An aspartate on a helix, its charge set beside a patch of valine and leucine, marks this site on a PqqD family protein from Deinococcus. The binder is a nanobody, numbered sequentially rather than by an antibody scheme. All structures and outcomes here are computed, and none comes from an assay.

Target: MNQKYEVNPDVLVTDLDDELALLDPHTSRMYTLNAVGRAIWQALRVGGKREDQLVQVVTQEFDVAASQAQADIRTLLGDLDREGLVRRV

Starting binder: QVQLQESGGGLVQTGGSLRLSCKASGRTSIIRSMAWSRQAPGKQREFVASINVDSGGTYYSGSVKGRFTVSRDNAKETVYLQMNDLKPEDSAVYYCAAGSSVFPAVPGDGGIYWGRGTQVTVSS

The two are predicted to dock like this:
Amino acid sequence: MNQKYEVNPDVLVTDLDDELALLDPHTSRMYTLNAVGRAIWQALRVGGKREDQLVQVVTQEFDVAASQAQADIRTLLGDLDREGLVRRV
Amino acid sequence: QVQLQESGGGLVQTGGSLRLSCKASGRTSIIRSMAWSRQAPGKQREFVASINVDSGGTYYSGSVKGRFTVSRDNAKETVYLQMNDLKPEDSAVYYCAAGSSVFPAVPGDGGIYWGRGTQVTVSS
Repeated sequence: MNQKYEVNPDVLVTDLDDELALLDPHTSRMYTLNAVGRAIWQALRVGGKREDQLVQVVTQEFDVAASQAQADIRTLLGDLDREGLVRRV
Repeated sequence: QVQLQESGGGLVQTGGSLRLSCKASGRTSIIRSMAWSRQAPGKQREFVASINVDSGGTYYSGSVKGRFTVSRDNAKETVYLQMNDLKPEDSAVYYCAAGSSVFPAVPGDGGIYWGRGTQVTVSS
């Protein structure tokens, strides 16, 4: 699948040690990503990424099975897309 | 709202073992992941391990690979961290965290809930 995702550039971002806080200024909603989600968001900030590219980022930084990372990344991207924090490109 | 209480910290010799527990209470039905992080004096908090509540999938930092095991009991209200082969570098306050997604991104509910922490001290 060639589907790429990119961050919504309007989202405001603050580092909180091993977490990341996101603020959507249009809805005033706040979100927090843990260390794994933070790594994914940071990878997306450099440019659009496919799921398989994000799996590589996660498996290089954390001890996790690739199939588990892929499933979790798919879920997270779906959640972020529904909230308007990322978009498909 | 979710409340988290860690227990099981203490003083242990290098090479020893400890088992930390974290009990969740309150609105626990929203919890999709639970995790452990730690903070040593003068350092930023760092990720240790997490477990997906639904799948049981686990993530570990490289620094604890092969030595630590995160698990969850059948009651689903308690997560454990079994720490084996402890080193002085493992000394820290250990914090339990819970989130409403695998990588907590939660609209309107705040995202990540943290416990108060439990001290682990590994003596040489």

That aspartate is the target's Asp72. The binder's CDR2 loop meets it, CDR3 reaches from there to the strand around target Thr32, and the framework holds target Asp18 and Asp63. Each mutant is compared with the parent sequence, the best design so far. Edited residues are always the binder's, and the partners they touch are the target's.

Take Gly57Ser + Tyr59Phe, in CDR2. Gly57 grazes Gln68, while Tyr59 rests on Val36, Val58 and Val64 and hydrogen-bonds to Asp72. What happens to predicted binding?

Result: Decline, and a large one. No reliable pose emerges. Phenylalanine lacks the hydroxyl that serves Asp72, but serine could also disturb the loop.

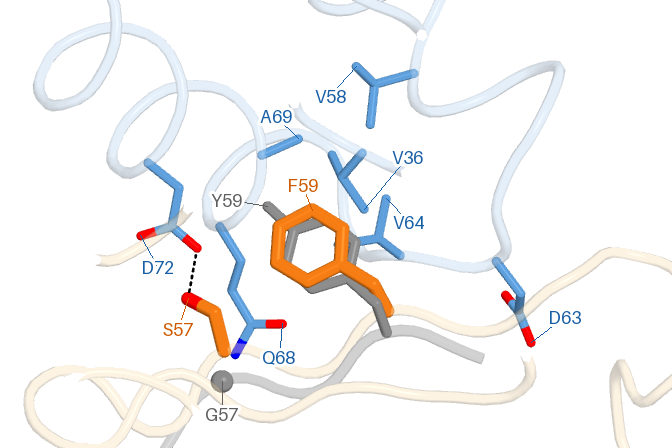
Tyr59Phe and Gly57Ser near target Val36, Gln68 and Asp72, with old side chains gray, new ones orange and target residues blue. The close-ups each come from a single predicted structure, whose polar contacts are dashed; only those that persist from model to model count as bonds in the text.

In Asn52Tyr + Tyr59Asp, both original CDR2 residues hydrogen-bond to Asp72. Does predicted binding go down?

Result: Yes, steeply. The binder cannot be placed with confidence. Aspartate at 59 would face a like charge and leave the valines uncovered, though the bulky Tyr52 may contribute.

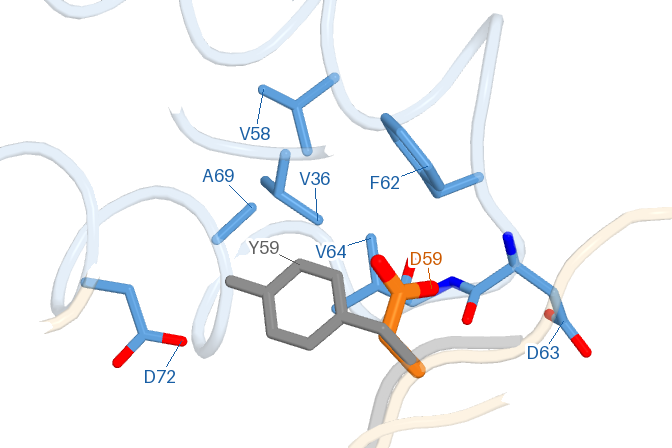
Tyr59Asp, laid onto the parent's pose, near target Val36, Val64 and Asp72.

Asn52Gln + Tyr59Asn + Phe103Leu + Pro107Phe extends into CDR3. There Phe103 lies against Val36, Gly37, Ile40, Asp72 and Leu76, and Pro107 against Arg29, Tyr31 and Glu83. Which way does predicted binding move?

Result: Far downward. The pose is uncertain. Losing both aromatic rings around Val36 is a plausible cause, but no edit is isolated.

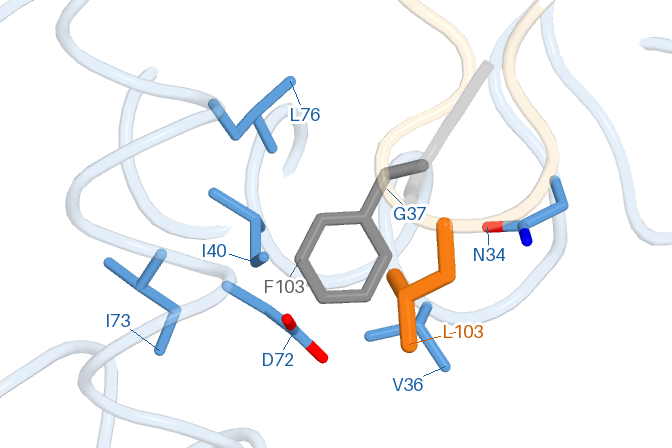
Phe103Leu near target Val36, Ile40 and Leu76.

Asn52Lys + Tyr59Lys + Phe103Met + Gly111Pro replaces the same residues around Asp72, plus a glycine with no lasting contact. Would modelled binding get stronger?

Result: No, it would weaken greatly. The binder docks differently: Lys59 pairs with Glu19, Met103 lies along Met30 to Thr32, and Lys52 and Pro111 find no steady partner. Opposite charge alone apparently cannot hold CDR2 at Asp72.

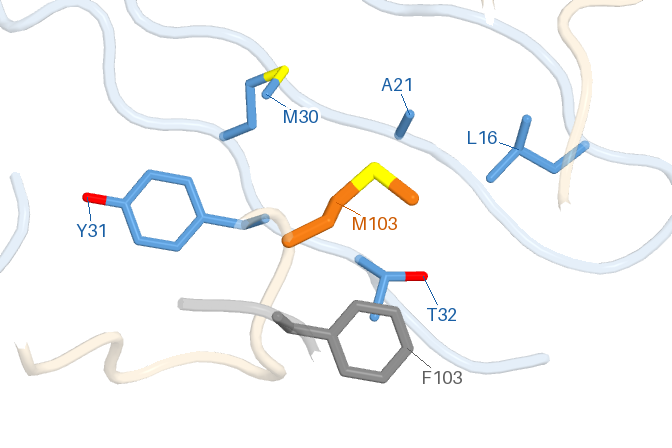
Phe103Met near target Met30, Tyr31 and Thr32, with the old binder laid onto the new pose.

Consider Tyr59Thr + Ala105Pro + Gly108Ser + Gly110Glu. Tyr59 covers the valines, the backbones of Ala105 and Gly110 bond to Thr32, and Gly108 is free. Is this worth keeping for predicted binding?

Result: No, it declines sharply. No dependable pose appears. Threonine is probably too short to stand in for tyrosine, and proline has no backbone NH to offer a strand.

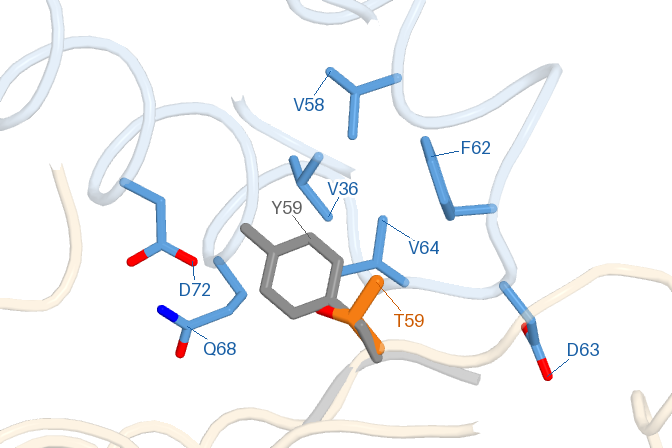
Tyr59Thr near target Val36, Val58 and Asp72.

In Thr58Pro + Tyr59Met + Phe103Arg + Pro107Gly, the original threonine only brushes Asp63 and Val64, Tyr59 and Phe103 share Val36, and Pro107 touches Tyr31. What word describes the predicted effect?

Result: Decline, again large. The placement is unreliable, and arginine probably suits the nonpolar patch poorly. Every mutant so far replaces Tyr59, which casts suspicion on that loss without proving it. The starting binder remains the parent sequence.

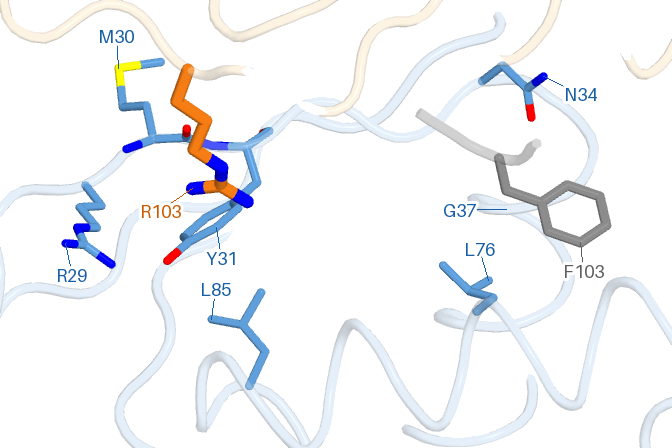
Phe103Arg, laid onto the parent's pose, near target Tyr31, Asn34 and Leu76.

Val102Trp + Pro104Phe changes CDR3 residues that touch Asp72 and Asn34, respectively. Does predicted binding fall?

Result: No, it rises, and this becomes the parent sequence. Trp102 covers Val36, Asp72 and Leu76 and pairs its backbone with Asn34, while Phe104 pairs with Thr32. Phe103 moves to a largely nonpolar pocket lined by Tyr31, Leu33, Leu76 and Leu80. Filling both surfaces may explain the gain, despite a lost bond from binder Trp114 to target Glu19.

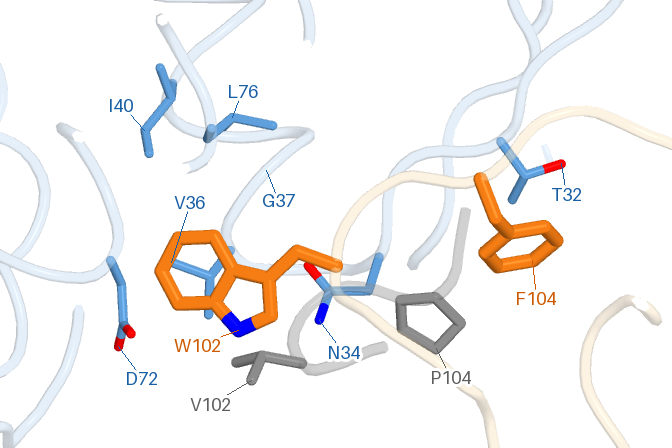
Pro104Phe and Val102Trp near target Thr32, Asn34 and Val36, with the old binder laid onto the new pose.

Next comes Trp102Phe + Phe103Leu + Val106Ala + Pro107Thr. Trp102 covers Val36, Phe103 fills the Leu80 pocket, Val106 pairs its backbone with Met30, and Pro107 has no steady partner. In which direction does predicted binding go?

Result: Upward, giving a new parent sequence. Phe102 touches Asp72 and bonds to Asn34, Leu103 takes over Val36, Phe104 enters the pocket, and Ala106 meets Tyr31. Thr107 bonds to the Met30 backbone through both its own backbone and its hydroxyl. Proline can donate neither bond, so this may be part of the benefit.

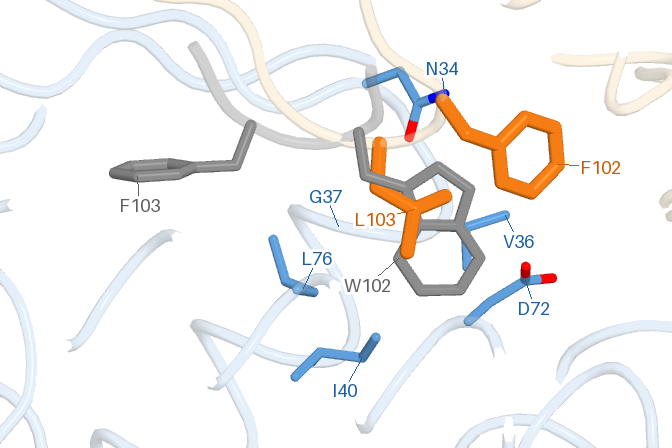
Phe103Leu and Trp102Phe near target Val36, Asp72 and Leu76, with the old binder laid onto the new pose.

Ile30Ser + Phe102Pro + Leu103Phe + Phe104Ile alters a CDR1 residue without steady contact, the residues on Asp72 and Val36, and the pocket's occupant. Would predicted binding strengthen?

Result: No, it would weaken greatly. Ser30 stays free, Pro102 touches Asp72 and Thr75 but loses the Asn34 bond, Phe103 covers Val36, and Ile104 reaches only Leu76. Binder Ser37 and Arg45 lose their bonds to target Asp18. These losses and the vacated pocket probably outweigh new hydrogen bonds elsewhere.

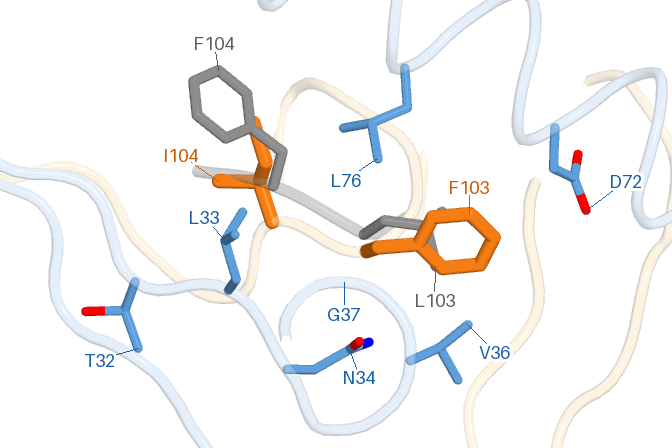
Leu103Phe and Phe104Ile near target Leu33, Val36 and Leu76.

With Phe104Tyr + Ala106Pro, the pocket's phenylalanine changes along with the alanine on Tyr31. Is it worth adopting for predicted binding?

Result: Not especially, as little changes. Tyr104 lies outside the pocket on Thr32 and Asn34, pairing its backbone with Thr32, and Pro106 keeps Tyr31. The new pairing may offset the losses, which include Phe102's bond to Asn34.

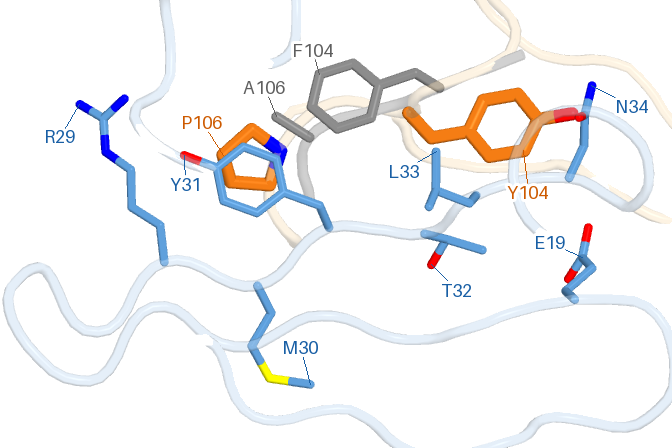
Phe104Tyr and Ala106Pro near target Tyr31, Thr32 and Asn34.

Phe104Tyr + Ala105Ile combines the same pocket edit with a change to the alanine whose backbone pairs with Thr32. What is the predicted effect?

Result: None to speak of, so the parent sequence stays. Tyr104 rests on Thr32 and Leu33, and Ile105 on Tyr31. The loop seems able to trade one set of strand contacts for another.

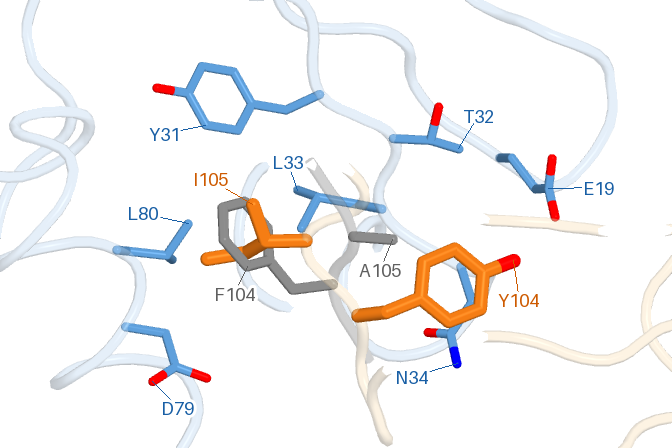
Phe104Tyr and Ala105Ile near target Tyr31, Thr32 and Leu33.

In Ala105Asp + Ile112Arg, both original residues meet Thr32, alanine by its backbone and isoleucine by packing. Does predicted binding drop?

Result: No, it improves, and this becomes the parent sequence. Asp105 forms a salt bridge with Arg29, and Arg112 with Glu19. The loop also resettles, with Phe102 on Val36, Leu103 in the pocket and Phe104 on Thr32. Matched charges plausibly help, though the rearrangement may too.

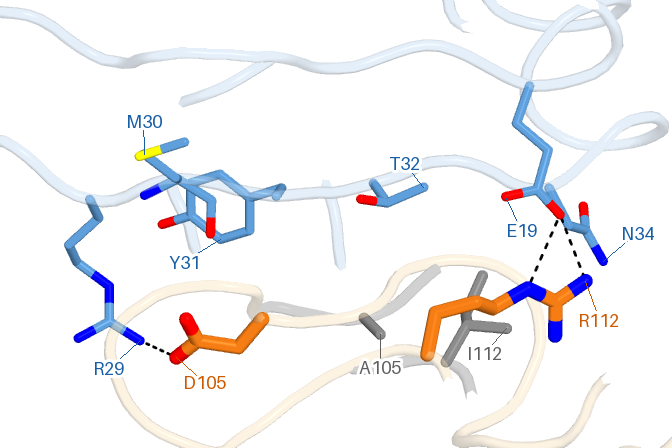
Ala105Asp and Ile112Arg near target Glu19, Arg29 and Thr32.

Now try Tyr59Trp + Phe104Ser. Tyr59 covers the valines and Phe62 while bonding to Asp72, and Phe104 lies on Thr32 and Asn34. Which way does predicted binding shift?

Result: Neither way appreciably. Trp59 keeps the packing and the Asp72 bond and adds Ala69, while Ser104 keeps the backbone pairing with Thr32. Unlike the earlier replacements at 59, tryptophan offers both a ring and a hydrogen-bond donor, which may be why it is tolerated.

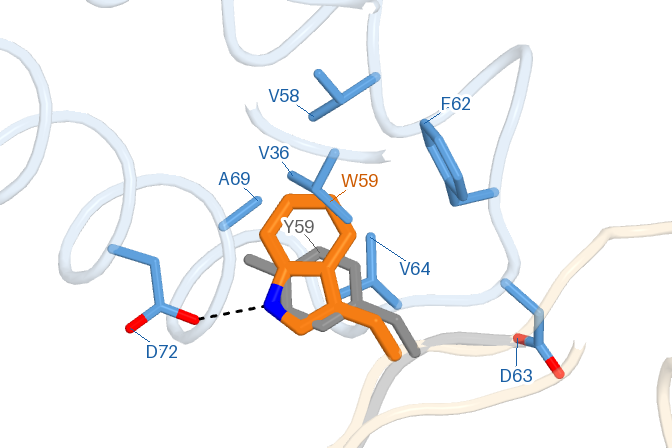
Tyr59Trp near target Val36, Phe62, Ala69 and Asp72.

In Gly57Val + Leu103Gln + Thr107Tyr + Arg112Tyr, the original residues respectively graze Gln68, fill the pocket, bond to Met30 and pair with Glu19. Would modelled binding get stronger?

Result: No, it would be much weaker. Val57 packs against Gln68, Tyr107 keeps only the backbone pairing with Met30 while spreading over the strand, and Tyr112 hydrogen-bonds to Glu19. Gln103 moves to Asn34 and Val36, and Phe102 and Phe104 lose their backbone pairings. A polar residue at 103 may suit neither nonpolar surface, but the blame cannot be separated.

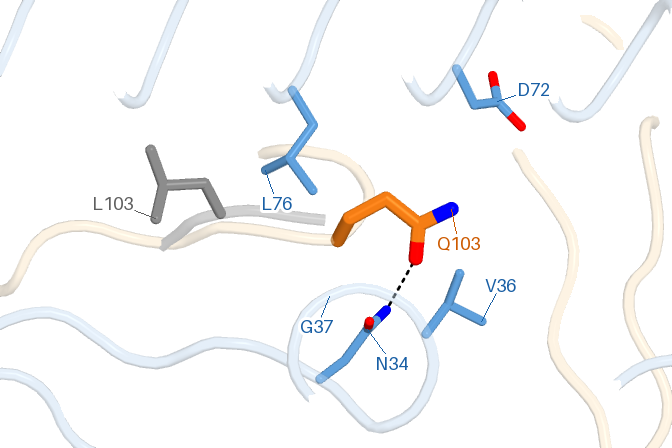
Leu103Gln near target Asn34, Val36 and Leu76, with the old binder laid onto the new pose.

Ser101Gly + Phe102Val + Asp105Ala + Arg112Ile changes a serine that brushes Asn34, the ring on Val36, and the partners of Arg29 and Glu19. Does predicted binding make it worth keeping?

Result: Not especially, since it barely moves. Gly101 is free, Val102 bonds to Asn34, and Ala105 and Ile112 return to Thr32. Binder Arg45 picks up target Glu19, which may compensate. The salt bridges from CDR3 thus appear dispensable in this combination.

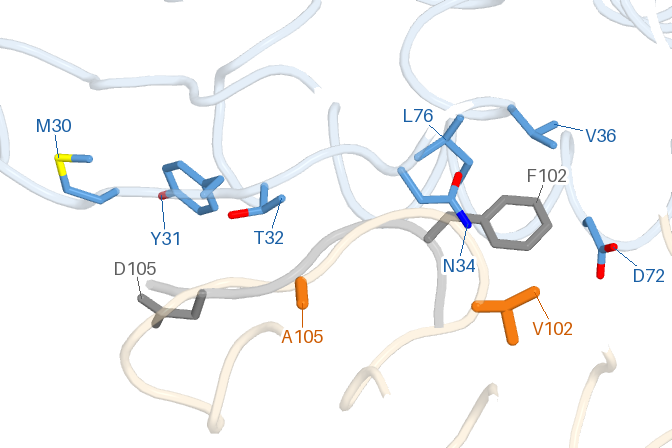
Phe102Val and Asp105Ala near target Thr32, Asn34 and Val36.

In Phe102His + Thr107Val, the phenylalanine spans Asn34, Val36, Asp72 and Leu76, and the threonine bonds to Met30. What word sums up the predicted change?

Result: None, or nearly so. His102 hydrogen-bonds to Asp72, Leu103 shifts onto Val36, and Val107 packs on Met30 with its backbone pairing intact. The threonine hydroxyl therefore seems optional.

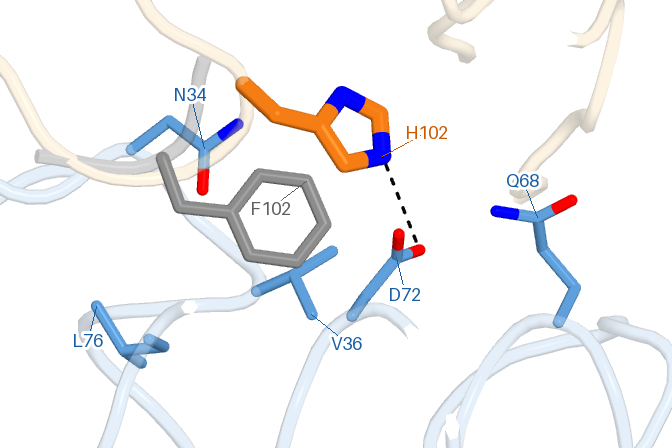
Phe102His near target Asn34, Val36 and Asp72.

The best design is the parent sequence reached with Ala105Asp + Ile112Arg. Relative to the start, it carries Val102Phe + Phe103Leu + Pro104Phe + Ala105Asp + Val106Ala + Pro107Thr + Ile112Arg. Its modelled interface is confident, and its predicted binding is far better.

Final binder: QVQLQESGGGLVQTGGSLRLSCKASGRTSIIRSMAWSRQAPGKQREFVASINVDSGGTYYSGSVKGRFTVSRDNAKETVYLQMNDLKPEDSAVYYCAAGSSFLFDATGDGGRYWGRGTQVTVSS

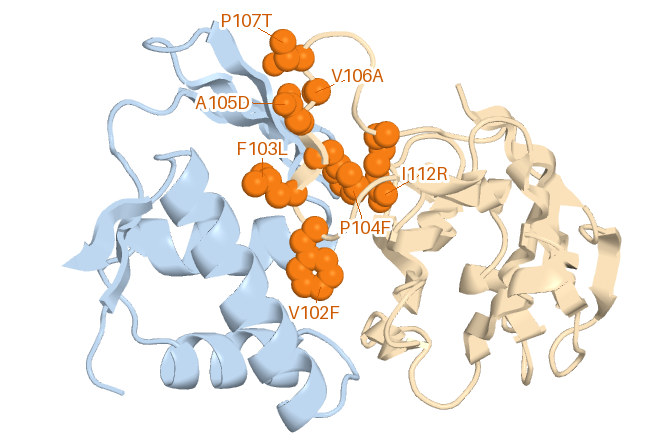
The final complex, with the target pale blue, the binder pale orange and side chains that differ from the start as orange spheres.

What, then, does this target want? The predictions favor a hydrogen-bonding aromatic at binder position 59, tyrosine or tryptophan, covering the target's valines and reaching Asp72. They favor nonpolar bulk at binder positions 102 to 104, shared between target Val36 and the Leu80 pocket, with leucine or phenylalanine at 103. The CDR3 backbone should pair with target Met30, Thr32 and Asn34, and side chains at binder positions 104 to 107 can vary. Asp105 and Arg112 suit the target's Arg29 and Glu19 but appear replaceable, and the framework's hold on target Asp18 seems worth preserving.

The predictions disfavor mutants with small, charged or non-aromatic residues at 59, polar residues at 103, or proline at 102 or 105. Each of those edits comes in company with others, so these warnings remain inferences.